# Designing a minibinder for DNA polymerase III PolC-type

The target is DNA polymerase III PolC-type from Corynebacterium, possibly a single domain of it.

Target sequence: MFGLFQSKPKPTGALAQMPPWPAPSTPLDQLNLLAVDIETTGFDAKRDHLISIGWVPINGGEIQLSGAGYTVVKSEHTVGESATIHQLTDAMVAQGLEQQAALEAFLAALESRVLLAHFASLETSFLDVLCQKYFNAPLRAPVVDTFALERRHMERMGTYPRGEDLRLARVRERYGLPWYGNHNALSDALACAELYLALRVHTKANTLKALHNSQP

Starting binder sequence: MLSFKKSLSKDPEVAEILSELFEQVVEQSESPDPDKPFRKFKIIEKDGKWVLVFDPSAKPYRRKR

Predicted starting complex, target first:
């Protein structure tokens, strides 16, 4: 349903090479995810820029530290259209390889994995813009959002949390998880992965589909 | 934890970030806040790779006596 109102251009490059996403029937104990966090210059994926991205794989119930990744992404600078035609081409290629290279490393890590994030609409909006720019299509990965899972859990328990109550550090504290003093995209991705596994203890869902049905 | 830092990742920056986080967990476990007990993830090696495993049955962490 969601895709009926969008152009369906064929993805190119690394996005075209992506293997199938996990099936909705996949049991959680066999579900592979990638916890992702990004840093940006703002909240608008069309005007603001991705500054860094961090990721941590989860295989079933195990966080795969050796698959963790982190990179800073260079901001684009423009000096003017007439002054930069040739220099912009060289800068776009060099900057595109940095930005595109970061995106390709992320996509390789995401292969056959559900995208996991805390307040995932931020991640998906920025990643969609980049995938459209370099690969002619948005990222169409399935998503699990720990912010939404915790909101649903609290509402089922008769508590109606505000957004502040659902910030990553606040939720982690309620689940008795350690606090981290460093806040970069990798540390926050790991924090999200840990929270997912803790949240999962409370769910009756046994499959990805059931887990999606427990989100708003 | 620190003794395995170089084996955490071939990327030195990733290894440093992860090692620092685990140092914070160790520090918290050695000087725990008695009002905020927490559970630890187990760090194990499987097929030459490090993984974190959440143990939902583990007792909350407490200060050493």
């Amino acid at each position: 349903m969601f895709g009926l109102f969008q152009s369906k251009p064929k993805p190119t490059g690394a996005l075209a090479q992506m293997p199938p996403w996990p099936a909705p029937s996949t049991p959680l104990d066999q579900l592979n995810l990638l916890a992702v966090d990004i840093e940006t210059t703002g909240f608008d994926a069309k005007r603001d820029h991705l500054i860094s991205i961090g990721w941590v794989p989860i295989n079933g119930g195990e966080i795969q530290l050796s698959g963790a990744g982190y990179t800073v992404v260079k901001s684009e600078h423009t000096v003017g259209e007439s002054a930069t035609i040739h220099q912009l081409t060289d800068a776009m290629v060099a900057q595109g390889l940095e930005q595109q290279a970061a995106l390709e490393a992320f996509l390789a890590a995401l292969e056959s994995r559900v995208l996991l994030a805390h307040f995932a609409s931020l991640e998906t909006s920025f990643l969609d813009v980049l995938c459209q720019k370099y690969f002619n299509a948005p990222l169409r990965a399935p998503v699990v959002d720990t912010f939404a899972l915790e909101r649903r859990h609290m509402e089922r328990m008769g508590t109606y949390p505000r957004g502040e109550d659902l910030r990553l550090a606040r939720v982690r504290e309620r689940y008795g998880l350690p606090w981290y003093g460093n806040h970069n995209a990798l540390s926050d991705a790991l924090a999200c992965a840990e929270l997912y596994l803790a949240l999962r203890v409370h769910t009756k869902a046994n499959t990805l589909k059931a887990l999606h049905n427990s989100q708003p | 934890m620190l003794s395995f830092k170089k084996s955490l990742s071939k990327d030195p920056e990733v290894a440093e970030i992860l090692s620092e986080l685990f140092e914070q967990v160790v520090e918290q476990s050695e000087s725990p806040d008695p009002d905020k007990p927490f559970r630890k993830f187990k760090i194990i090696e499987k097929d030459g790779k490090w993984v974190l495993v959440f143990d939902p049955s583990a007792k909350p962490y407490r200060r050493k006596r």

All structures and binding effects described here come from computer prediction, not laboratory measurement.

## L to N at position 8 and I to P at position 17

If the binder carried these substitutions, would it bind more strongly? No, binding is predicted to weaken. Loop residue L8 grazes target L65 and S66, while N8 makes no lasting contact. In the binder's helix, I17 lies against target Y70, N184 and L186; P17 keeps only Y70, and the binder shifts. Proline may disturb the helix, though the two effects cannot be separated.

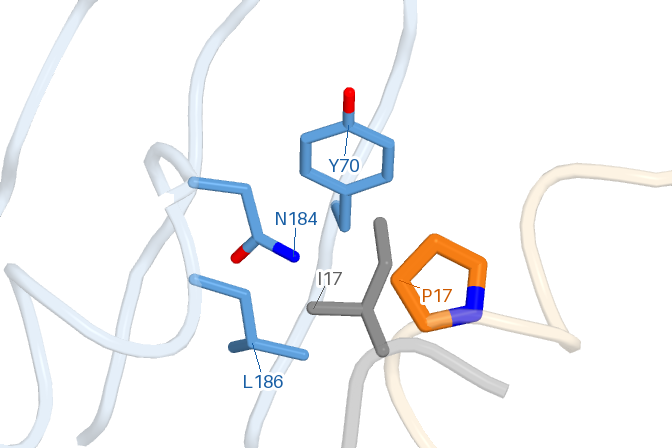
I to P at position 17 near target Y70, N184 and L186, with the old binder overlaid on the new pose, the old side chain gray, the new one orange and target residues blue. Each close-up shows one of several predicted models, with close polar atoms joined by dashes; only those that persist from model to model count as bonds in the text.

## V to I at position 51 and F to Y at position 54

Does this pair loosen the binder's hold? No, the modelled hold becomes firmer. Both positions lie on the binder's second strand. I51 keeps valine's contact with target Q64 and adds E62, while Y54 keeps phenylalanine's contacts with target A198 and V201 and adds L197. Slightly larger side chains plausibly cover more surface, although neither can be credited alone. This design becomes the parent sequence.

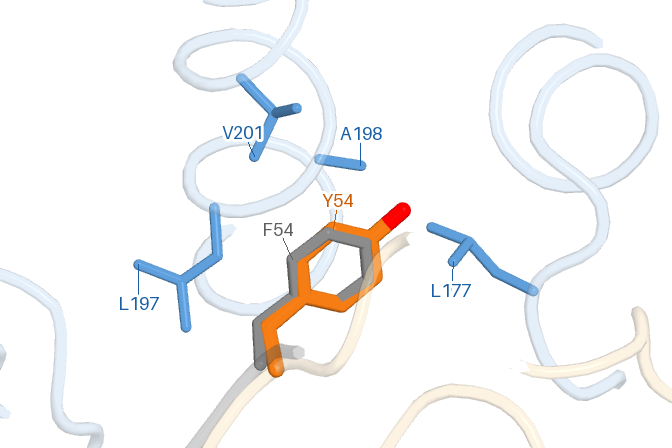
F to Y at position 54, with target L197, A198 and V201.

## Q to E at position 24 and Q to D at position 28

How do these helix substitutions rate? Harmful, according to the prediction. Q24 hydrogen-bonds to target N182 and the G181 backbone, whereas E24 only brushes G181. Q28 touches target P178 and W179 and bonds to the W179 backbone; D28 has no persistent contact. Unlike amides, carboxylates cannot normally donate hydrogen bonds, which may matter at either position.

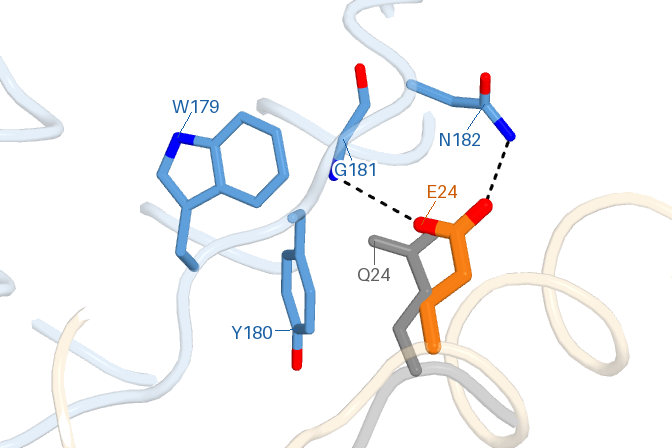
Q to E at position 24, with target G181 and N182.

## F to Y at position 41 and Y to I at position 54

What is the verdict on this pair? Neutral for predicted binding. On the binder's first strand, Y41 gains a hydrogen bond to target E194 but loses phenylalanine's contact with L177. I54 gives up target L197, A198 and V201 and touches E194 instead. Gains and losses may cancel, and the parent sequence stays.

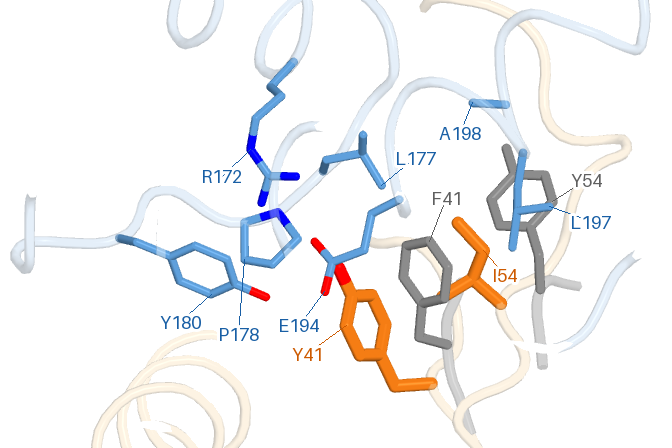
F to Y at position 41 and Y to I at position 54, with target L177, E194, L197 and A198.

## Q to D at position 28

Does this substitution alone bring stronger binding than the parent sequence has? Yes, stronger binding is predicted. D28 loses glutamine's hydrogen bond and only skims target W179, so its own contacts do not explain the gain. Elsewhere, binder K40, F41 and Y61 pick up target L177, L197 and W179, respectively. The result points to E24 as the liability in the earlier pair. D28 joins I51 and Y54 in the parent sequence.

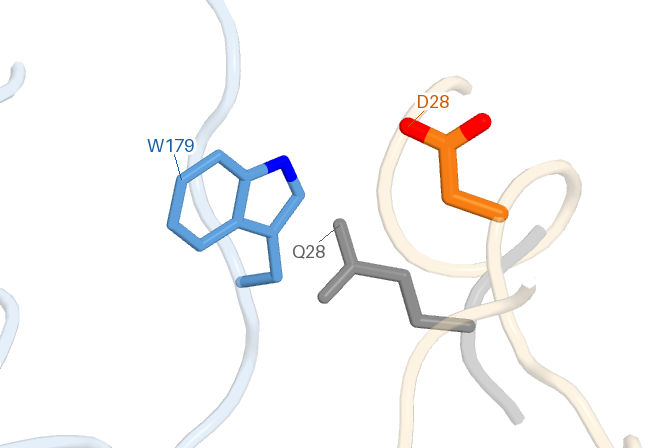
Q to D at position 28 beside target W179, with the old binder overlaid on the new pose.

## I to M at position 17 and S to I at position 31

Is this design a downgrade from the parent sequence? Yes, a large predicted downgrade. M17 touches target Y70 and L186 just as isoleucine does, and loop position 31 has no stable contact either way. Binder E13 and V14 lose target Y70 and L186, respectively, hinting that the helix sits differently, but the contacts do not account for so large a drop.

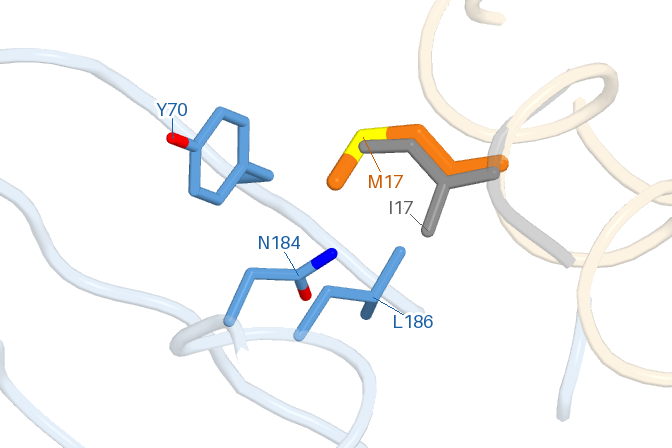
I to M at position 17, with target Y70, N184 and L186.

## Y to W at position 61

Would tryptophan in this binder loop strengthen binding? No, computed binding stays about the same. W61 keeps the backbone hydrogen bond to target G176 and the contacts with P178 and W179, losing only L177. Either aromatic ring seems to serve, and the parent sequence keeps Y61.

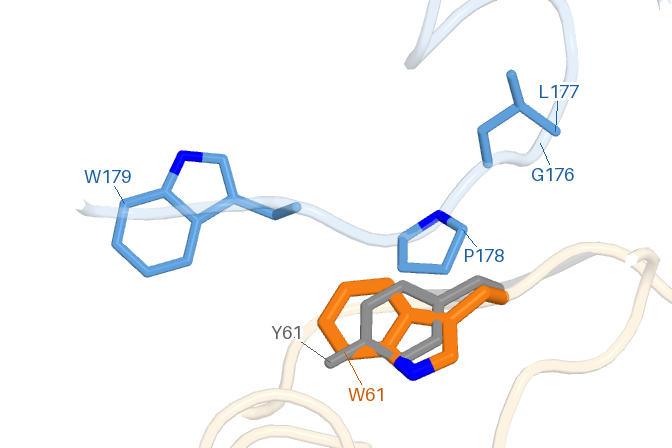
Y to W at position 61, with target G176, L177, P178 and W179.

## L to I at position 21

Does this helix substitution reduce the binder's hold? Yes, the predicted hold falls sharply. I21 retains leucine's contacts with target Y180 and S187 and adds L190, but binder Y61 loses target L177 and W179. Isoleucine branches closer to the backbone, so the spot may depend on shape as well as hydrophobicity.

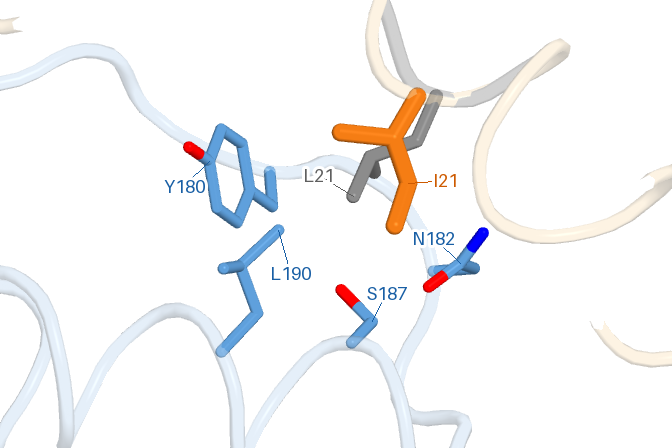
L to I at position 21, with target Y180, S187 and L190.

## V to F at position 25

How does a larger side chain rate one helical turn further on? Very harmful to modelled binding. Both V25 and F25 rest against target P178 and Y180, so the ring finds no new partner, while binder Y61 loses target W179. The space may be too tight for phenylalanine.

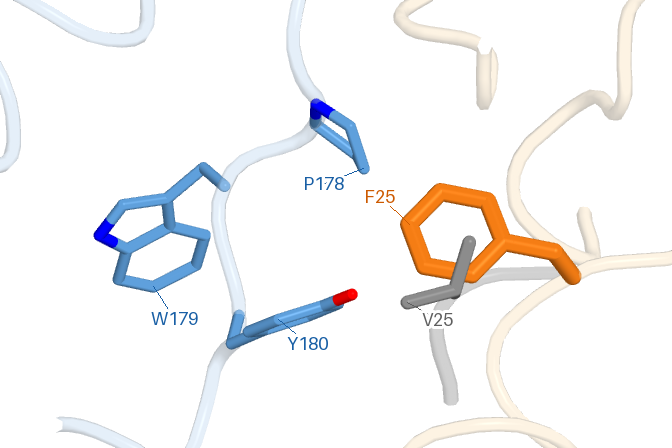
V to F at position 25, with target P178, W179 and Y180.

## L to N at position 21

What is the verdict on asparagine here? Strongly detrimental, as predicted. N21 still touches target Y180 and now hydrogen-bonds to S187, while binder Y61 and R63 both lose target W179. One bond probably cannot repay the loss of leucine's nonpolar fit.

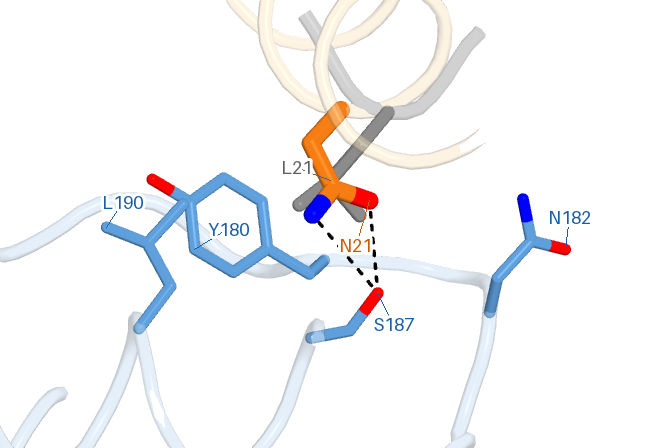
L to N at position 21, with target Y180 and S187.

## V to Y at position 53

Does tyrosine on the second strand bring stronger binding? No, binding is expected to weaken greatly. V53 lightly touches target G61 and E62, and Y53 only grazes G61. Farther away, binder K40 loses target G176 and L177. The local contacts leave the size of the drop unexplained.

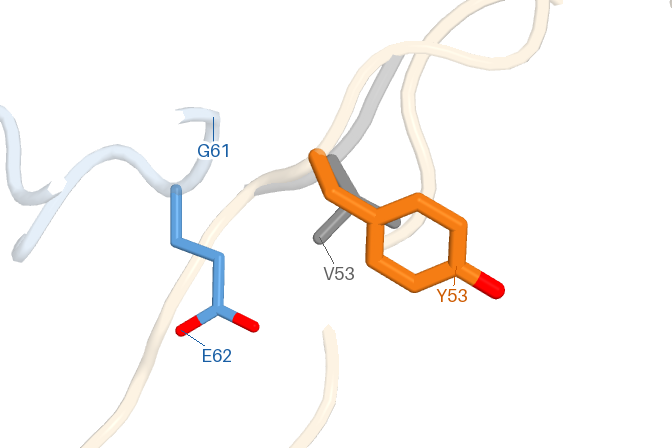
V to Y at position 53, with target G61 and E62.

## I to M at position 17 and A to R at position 58

Should this pair count as a downgrade? Yes, the prediction makes it one. M17 again keeps target Y70 and L186, and loop position 58 makes no lasting contact before or after. Binder V14 loses target L186 in both methionine designs, which casts suspicion on M17 without isolating it.

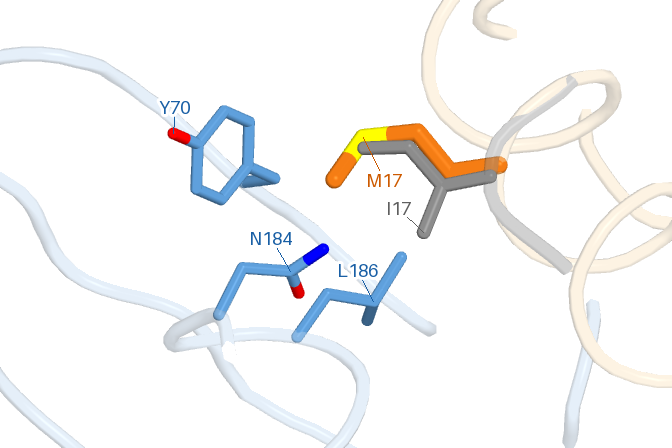
I to M at position 17, with target Y70, N184 and L186.

## P to Y at position 60

If the binder carried tyrosine in place of this loop proline, would binding strengthen? No, it is predicted to weaken severely. Both residues touch target G176, but neighboring binder Y61 loses its backbone bond to G176 and its contacts with L177 and P178. Proline's rigidity may be what positions Y61.

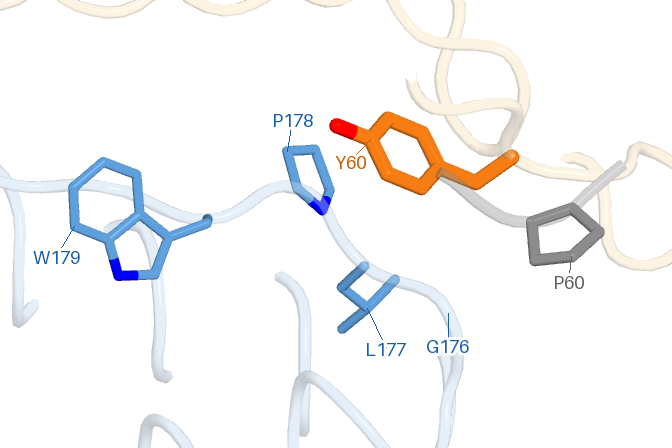
P to Y at position 60, with target G176, L177 and P178.

## E to W at position 13 and L to E at position 21

Do these helix substitutions lessen the hold? Yes, the computed hold is much reduced. W13 extends glutamate's contact with target Y70 to V72, M92 and Q95. E21 stays against target Y180 and hydrogen-bonds to N182 and S187. Partly burying a charge in leucine's place may outweigh these additions, consistent with the other position 21 designs, though W13 could contribute.

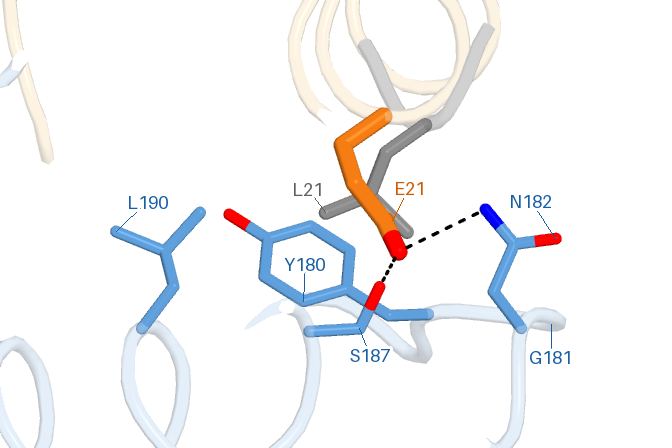
L to E at position 21, with target Y180, N182 and S187.

## I to V at position 17 and R to M at position 63

How does this pair rate? Very harmful, by prediction. The shorter V17 keeps target L186 but loses Y70. Near the binder's end, R63 lies against target W179, and M63 lets go of it. Arginine often pairs well with aromatic rings, so either loss could matter.

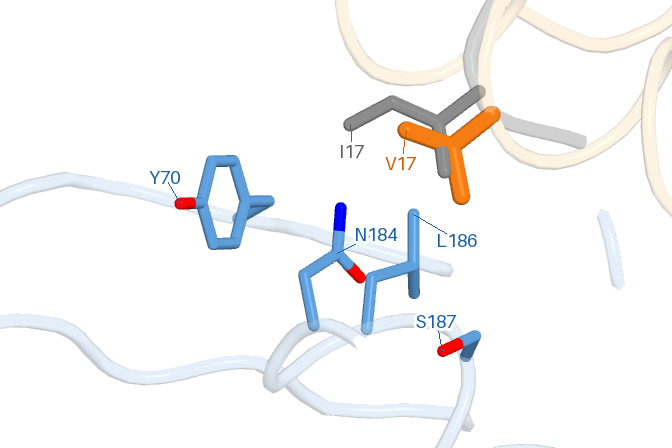
I to V at position 17, with target Y70 and L186.

## I to N at position 17

What is the verdict on this single substitution? Detrimental to predicted binding. Whereas I17 sits against target Y70 and L186, N17 only brushes N184 and L186. A short polar side chain probably suits this largely hydrophobic patch poorly.

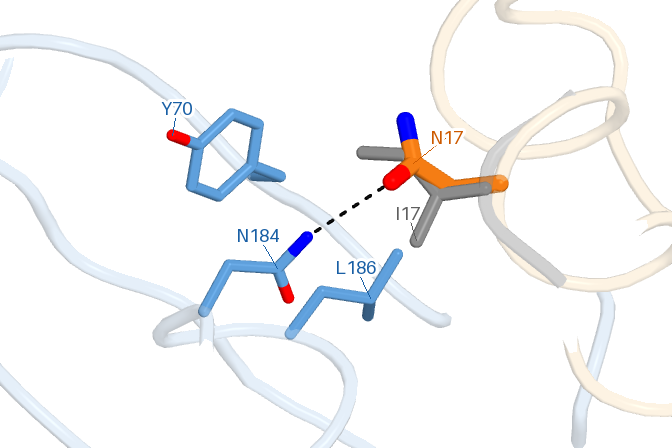
I to N at position 17, with target Y70, N184 and L186.

## K to Q at position 40 and F to N at position 41

Does this design bind more strongly than the parent sequence? No, modelled binding is far weaker. Q40 loses lysine's contacts with target G176 and L177. N41 trades the ring's contacts with target L177, E194 and L197 for a hydrogen bond to E194, and binder Y61 loses its backbone bond to target G176. Lost nonpolar coverage is a plausible cause, though neither substitution is isolated.

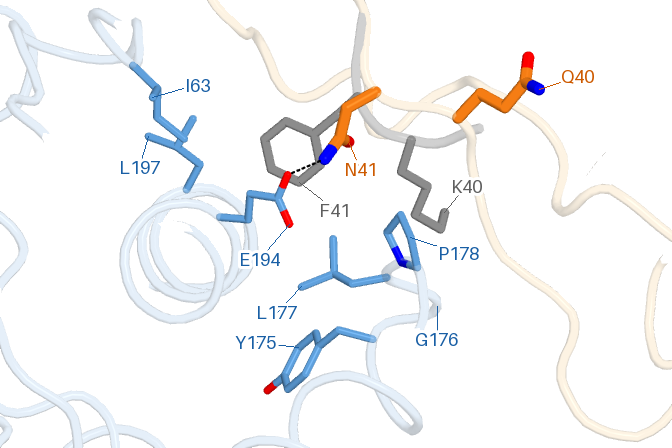
K to Q at position 40 and F to N at position 41, with target G176, L177, E194 and L197.

## The resulting design

The best design carries Q to D at position 28, V to I at position 51 and F to Y at position 54. It is predicted to bind far better than the starting binder, with a confidently modelled interface.

Final sequence: MLSFKKSLSKDPEVAEILSELFEQVVEDSESPDPDKPFRKFKIIEKDGKWILVYDPSAKPYRRKR

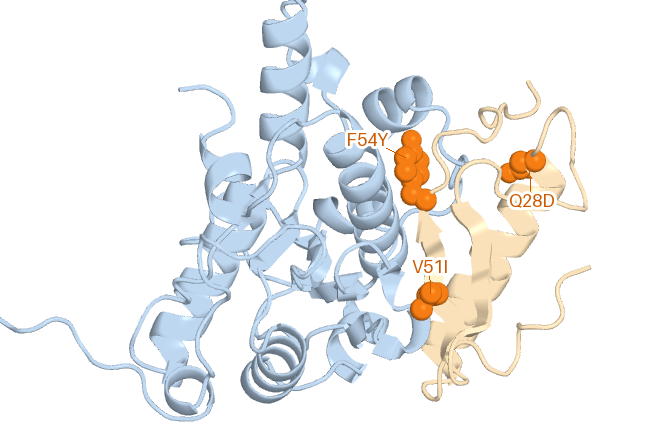
The final complex, with the target pale blue, the binder pale orange and side chains that differ from the start as orange spheres.

## What this target wants from a binder

The predictions favor a helix with closely fitting nonpolar side chains: I17 against target Y70 and L186, L21 against Y180 and S187, and the small V25 against P178 and Y180. Further along that helix, they prefer glutamine to glutamate at position 24 and aspartate to glutamine at position 28.

On the strands, binder W50 and L52 form backbone bonds with target L65 and I63. The predictions favor I51 together with Y54, the latter covering target L197, A198 and V201, although I54 is tolerated alongside Y41. They also favor keeping binder K40 with an aromatic residue at position 41, near target L177 and E194. The target loop from G176 to W179 appears best served by binder P60 followed by an aromatic residue, with R63 beside target W179.

The predictions argue against a polar residue at position 17, any of the tested replacements for L21, and bulky rings at positions 25, 53 and 60. Extra contacts or hydrogen bonds seem to offer little when they cost a good nonpolar fit.